Minibinder design against LolA

The target was the outer membrane lipoprotein carrier protein LolA from a Bacteroidales bacterium.

Target sequence: MMKRLFTLMLLLAAALPLAAQKDAASLKALVDSNRVSFKYTLSAKDMPQISTTGTVILDGPCYHLSTKGAEIWCDGTTKWTVDTEAKEVYIESSEGTREFMVDPTAHLDRVDGLKVSEKQVSGVYNEVTQGAAVAFKLTSIKSSPLTGGTREFFFDVSTLGDEWVITDLR

Starting binder: RRRRRREEEEEEGFIRAKLRLLRALRELLEAIKEDDDDDDDDDMEVLRFLIRLSSTASPVEAYVWYYAVTPFVRYIRERRRRRR

A model of the two together, with the target as the first chain:
Amino acid sequence: MMKRLFTLMLLLAAALPLAAQKDAASLKALVDSNRVSFKYTLSAKDMPQISTTGTVILDGPCYHLSTKGAEIWCDGTTKWTVDTEAKEVYIESSEGTREFMVDPTAHLDRVDGLKVSEKQVSGVYNEVTQGAAVAFKLTSIKSSPLTGGTREFFFDVSTLGDEWVITDLR
Amino acid sequence: RRRRRREEEEEEGFIRAKLRLLRALRELLEAIKEDDDDDDDDDMEVLRFLIRLSSTASPVEAYVWYYAVTPFVRYIRERRRRRR
């Protein structure tokens, strides 16, 4: 018991982020090398009422974003953007690149004030095109080994009712 | 009551901006196909380019690209009307 408690304390201490040494590369390596799930909030820094709250699972090139009324599914080659309120699905090809809206760690080189603590990550992403700042906060971060399975991230449009509009933009 | 409508629209999240852009791309695709004209190869190349941009658009870029797509839809529809 004493040895396991000491080991747990060492693991917790080793997991504590070093503020000056919080390495964007280490965070990106964690996300790229593991299946990671988290809850997030994205908000415009100057207009915080413009926001999105959701949950994300990242598994290599595959991902699933779930928000109120909308989802994005990607199995590494195909992306489905689903509006559950309007009953619309948009199908796009994927290059396997995770965009900022799904993975706030995708462009850490554009993040100011990156803070990594126990199970929380936050920062402000600076959008190049408009110079806008998007604040993000990730919580409930969990990691496990990559699965390599794409079926979990497949959205089967054949199961949808006739009222759904399916648009193939591939 | 009109002010209230506009305020509700301003509370849309970033995911809603992405969906709005995708709908505009659907309208563009439909407008190009309705023209029923093989001379639309350039229009399809523009559409493919916009689809590629939308697939990796940041939250703010989704707002910006929407305003680029909707005038093009109008242009295609106006061009079709003049050919008749």

All structures and effects described here were computed, and none was measured by experiment.

The first variant, I15F/L19R/R26Y/A57F, was predicted to bind far worse than the starting binder, which remained the reference. It could not be placed reliably on the target. In the reference, binder Ile15 lay against target Ala70 and Ile72, Leu19 against Thr81, Asp83 and Tyr90, and Arg26 formed a salt bridge with Glu88, while Ala57 had no steady partner. No single substitution could be blamed.

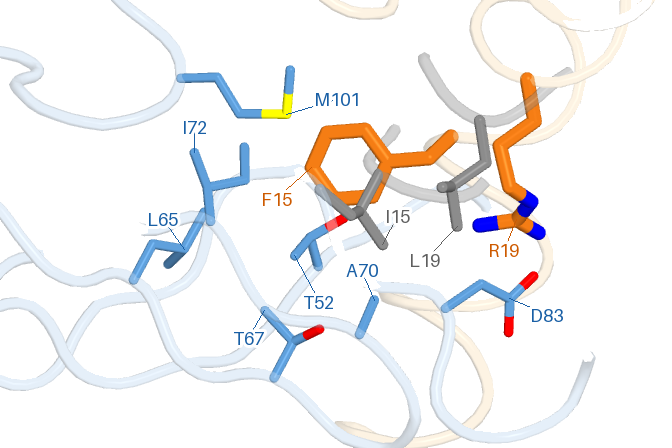
I15F and L19R laid onto the reference pose near target Ala70, Ile72 and Asp83, with old side chains gray, new ones orange and target residues blue. In every panel, a dashed line is a polar contact in that particular model; only those that persist from model to model count as bonds in the text.

With L19F alone, predicted affinity was lower. The ring kept the leucine's contacts with target Thr81, Asp83 and Tyr90 and added Ala70 and Val82. However, binder Ile15 lost target Ile72, and binder Arg16 lost its salt bridge to Glu85, suggesting that the extra bulk displaced its neighbors on helix 2.

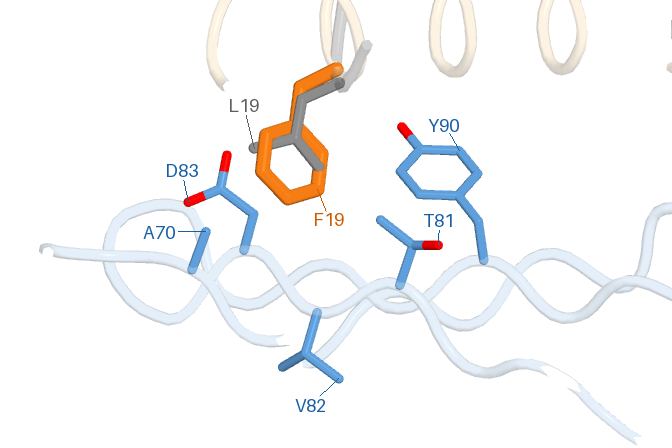
L19F with target Ala70, Thr81, Val82, Asp83 and Tyr90.

I51F, in helix 3, was predicted to be very damaging. Both side chains rested on target Leu169, so the ring found no new partner. Elsewhere, binder Glu12 and Tyr63 gained contacts, while Arg16 lost its hydrogen bond to the backbone of target Gly69. These changes did not clearly explain so large an effect.

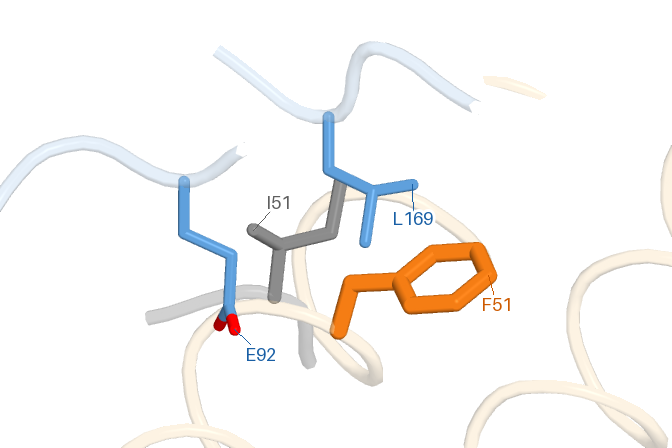
I51F with target Glu92 and Leu169.

I15F on its own was expected to hurt badly. The phenylalanine still met target Ala70 and Ile72 and also reached Leu65, Thr67 and Met101. Yet binder Phe14 lost its backbone hydrogen bond to target Thr52, and the bond from Arg16 to Gly69 went too. The ring probably needed more room than the site offered.

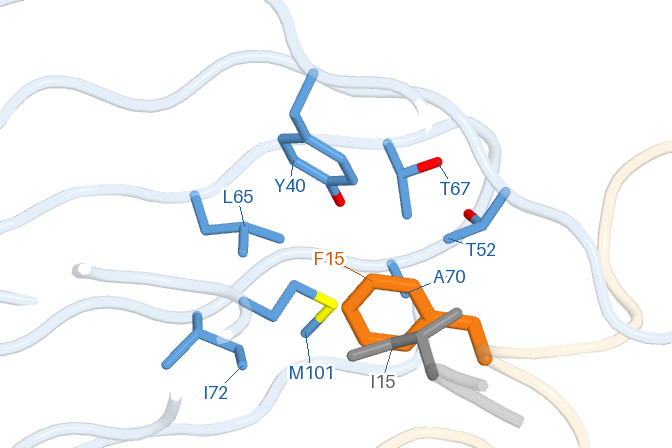
I15F with target Leu65, Thr67, Ala70, Ile72 and Met101.

R26M/S54H/A57Y/S58K was predicted to diminish binding sharply, and its position on the target was uncertain. It removed the charge with which binder Arg26 paired with target Glu88, along with the serines that hydrogen bonded to target Glu92 (Ser54) and Glu127 (Ser58). Their separate effects could not be told apart.

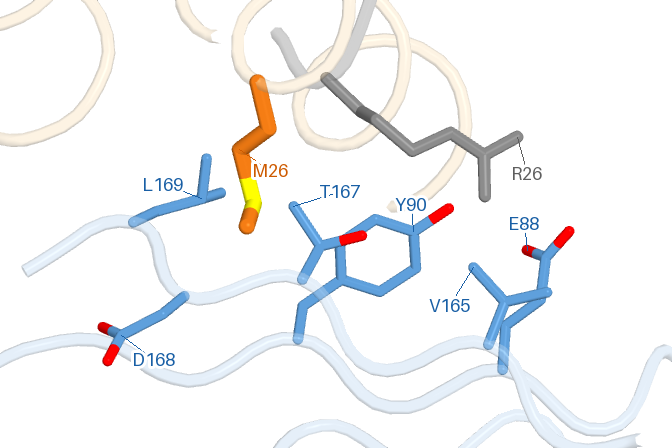
R26M laid onto the reference pose near target Glu88, Tyr90 and Thr167.

Predicted affinity was also much lower for S55L, which gave no dependable model of the complex. Binder Ser55, in helix 3, had made a backbone hydrogen bond with target Lys79. Such a bond requires close approach, which a bulky leucine may have prevented.

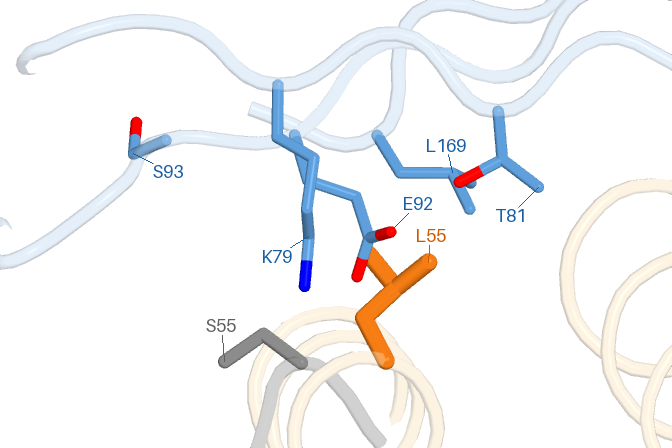
S55L laid onto the reference pose near target Lys79, Thr81 and Glu92.

The variant F14E/L29F/I51Q/S55G was predicted to bind far worse, with no clear binding mode. Binder Phe14 had sat among target Leu42, Ala44, Ile50 and Val134, a nonpolar patch that would be a poor home for glutamate. That was only one possible cause, since the variant also changed Ser55 and two binder residues near target Leu169, Leu29 and Ile51.

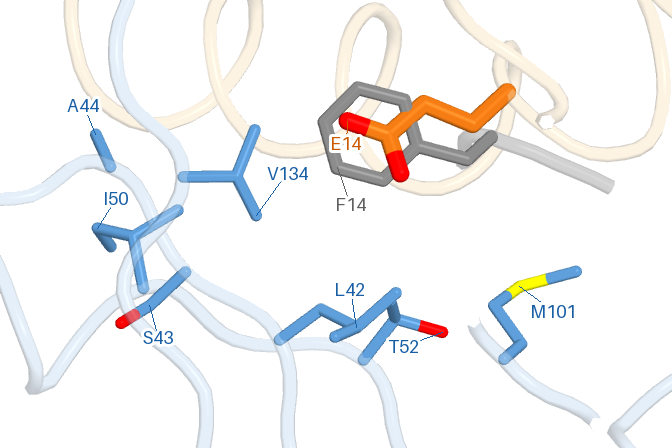
F14E with target Leu42, Ala44, Ile50 and Val134.

R26V was predicted to be highly damaging and left the binder's placement unresolved. From helix 2, the arginine had paired with target Glu88 and lain along Tyr90 and Thr167. Valine offered neither the charge nor the reach.

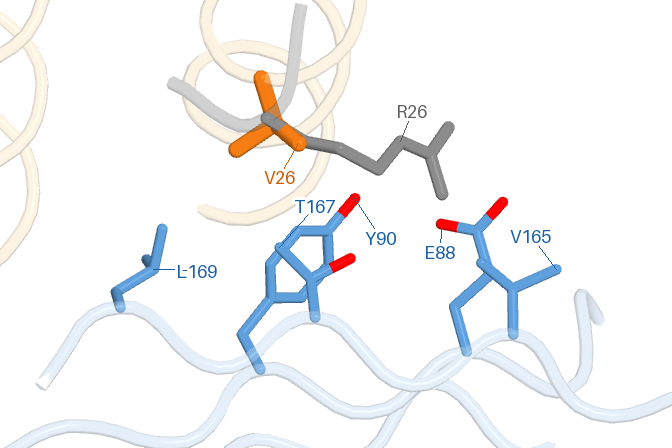
R26V with target Glu88, Tyr90 and Thr167.

R26Q was likewise expected to hurt greatly, and again no trustworthy complex emerged. Glutamine is longer than valine and can donate hydrogen bonds, but it cannot form a salt bridge with target Glu88. Polarity alone was apparently not enough.

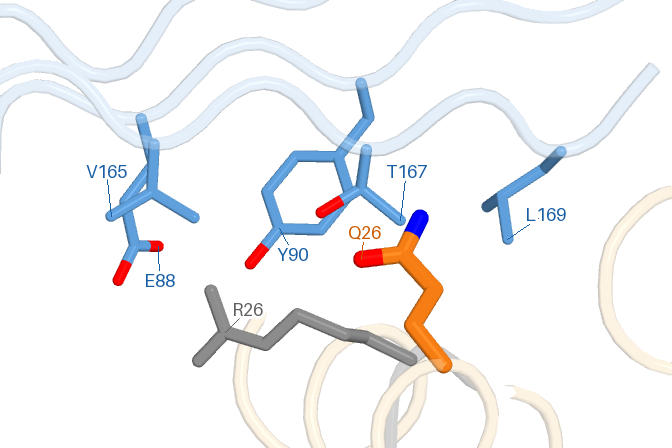
R26Q laid onto the reference pose near target Glu88, Tyr90 and Thr167.

E11L was predicted to boost binding and became the reference. At this helix 2 position, the glutamate had only grazed target Gln49, and the leucine only grazed Ile50. Elsewhere, binder Lys18 gained a contact with target Ile72, and Arg26 with Val165. Removing a charge near a nonpolar surface may have helped, but the leucine's own contacts explained little.

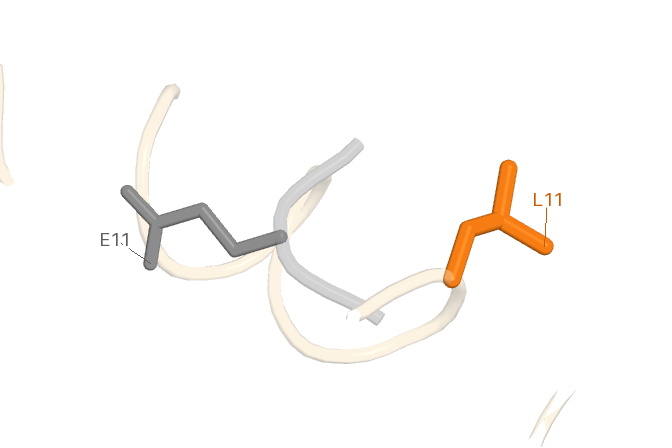
E11L, with the old binder laid onto the new pose and no target residue close enough to be drawn.

Against this reference, R26F had a much lower predicted affinity and could not be positioned with confidence. Binder Arg26 had been making a hydrogen bond to target Tyr90 as well as the salt bridge to Glu88. A phenyl ring could supply neither, and any stacking with the tyrosine apparently failed to compensate.

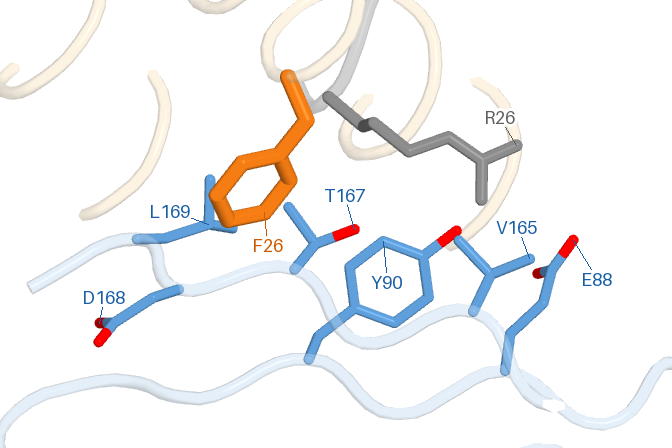
R26F laid onto the reference pose near target Glu88, Tyr90 and Val165.

R23H/L25R/V60A/V64L was predicted to diminish binding greatly, with no reliable arrangement on the target. Binder Arg23 had formed salt bridges with target Asp83 and Glu88, which a shorter, mostly neutral histidine would struggle to keep. L25R put a charge where the binder had met target Leu169, and both replaced helix 4 valines had touched target Gln130. Any of these could have contributed.

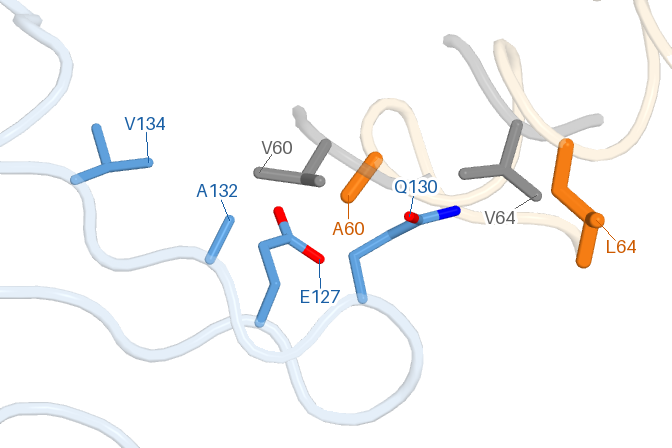
V60A and V64L with target Glu127, Gln130, Ala132 and Val134.

R6A/E10T/S58T/V60P was predicted to be advantageous and was carried forward, with E11L, as the new reference. Binder Arg6 and Glu10 had lacked steady partners, whereas Ala6 met target Met47 and Thr10 lay along Ile50, Ser51 and Thr52. Binder Thr58 gave up the serine's hydrogen bond to target Glu127, and Pro60 sat against Glu127, Thr129 and Gln130.

The binder also shifted. In helix 1, Arg2 formed a salt bridge with target Asp46, and Arg3 and Glu7 reached Ile50. Binder Phe14 left target Ser43, Ala44 and Ile50, while Leu11 now sat among target Tyr40, Leu42 and Leu65. Engaging helix 1 plausibly accounted for the gain, though no one substitution could be credited.

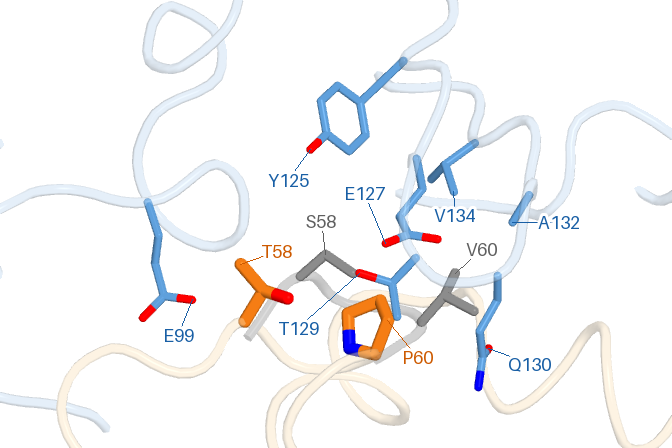
V60P and S58T with target Glu99, Glu127, Thr129 and Gln130.

L19F, tried on this reference, was predicted to bind far worse. As before, the ring added target Ala70 and Val82 to the leucine's partners. This time the binder moved, its Leu11 went to target Ser43, Ala44 and Ile50, and the contacts of binder Arg2, Arg3 and Ala6 with target Asp46, Ile50 and Met47 were lost. In both backgrounds, a larger residue seemed to cost contacts elsewhere.

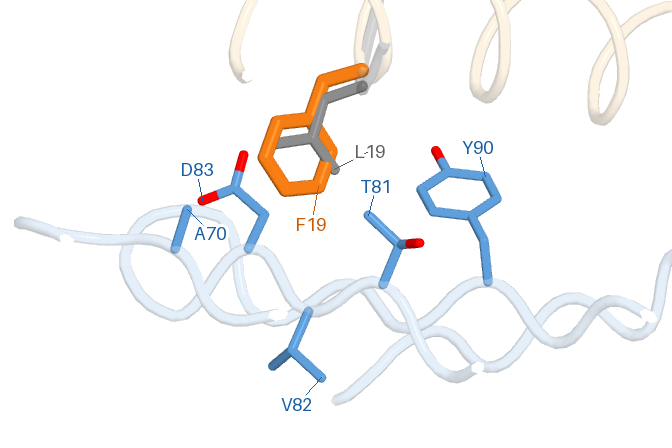
L19F in the updated binder, with target Ala70, Thr81, Val82, Asp83 and Tyr90.

For I15M, predicted affinity was lower. Methionine kept target Ala70 and Ile72, lost Glu71 and extended to Thr67 and Met101. Binder Phe14 and Thr58 gained contacts, but the hydrogen bonds from binder Glu12 to target Thr67 and from Arg16 to Gly69 disappeared. Phenylalanine had broken the Gly69 bond too, suggesting that compact isoleucine seated the helix best.

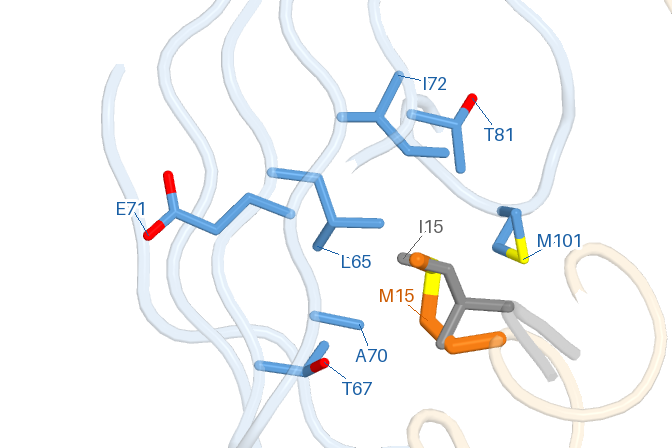
I15M with target Thr67, Ala70, Glu71, Ile72 and Met101.

R26L was expected to hurt severely, and the binder found no well-defined place on the target. Leucine might have matched some of the arginine's nonpolar contact with target Tyr90 and Thr167, but not its salt bridge to Glu88 or its hydrogen bond to Tyr90. Like the other replacements here, it lacked the positive charge that the site appeared to need.

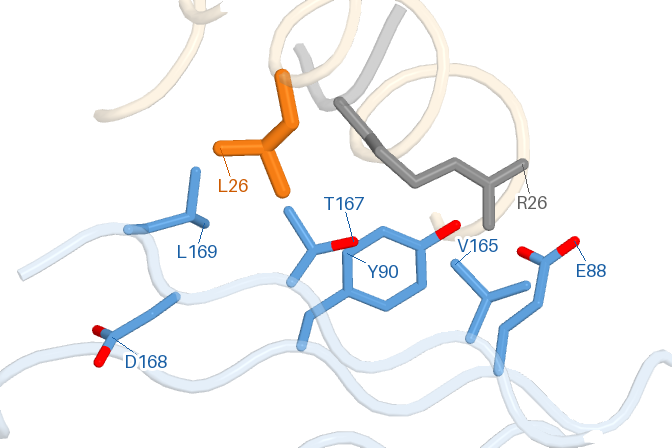
R26L laid onto the reference pose near target Glu88, Tyr90 and Thr167.

The best design was R6A/E10T/E11L/S58T/V60P. It was predicted to bind far better than the starting binder, with a confidently modelled interface.

Final binder: RRRRRAEEETLEGFIRAKLRLLRALRELLEAIKEDDDDDDDDDMEVLRFLIRLSSTATPPEAYVWYYAVTPFVRYIRERRRRRR

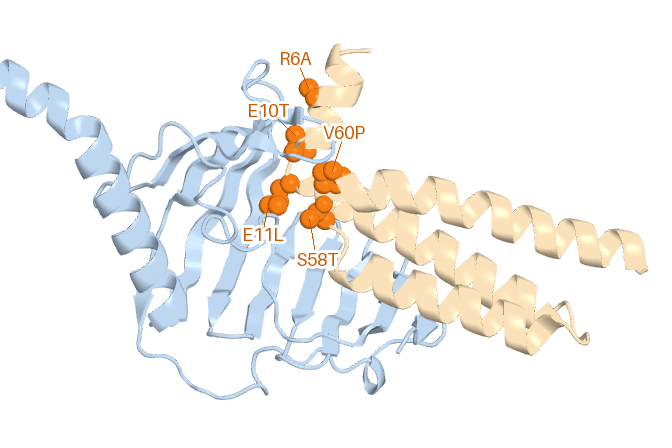
The whole final complex, with the target pale blue, the binder pale orange and side chains that differ from the start as orange spheres.

The predictions favored an interface carried by binder helix 2. Its nonpolar face placed Leu11 by target Tyr40, Leu42 and Leu65, Phe14 by Leu42, Phe100 and Met101, Ile15 by Ala70 and Ile72, and Leu19 and Leu22 by Thr81 and Tyr90. Its arginines at 16, 23 and 26 paired with the acidic patch of target Asp83, Glu85 and Glu88. The evidence was strongest for Arg26, where every replacement tried alone was predicted to be very damaging.

Around that core, the predictions favored keeping a small serine at binder position 55 by target Lys79 and isoleucine at 51 by Leu169. They also favored Ala6, Thr10, Thr58 and Pro60 as a set, with the start of the binder lying along target Asp46 to Thr52. They disfavored removing the charge at 26 and putting bulkier side chains at 15, 19, 51 or 55, even where the larger residue touched more of the target.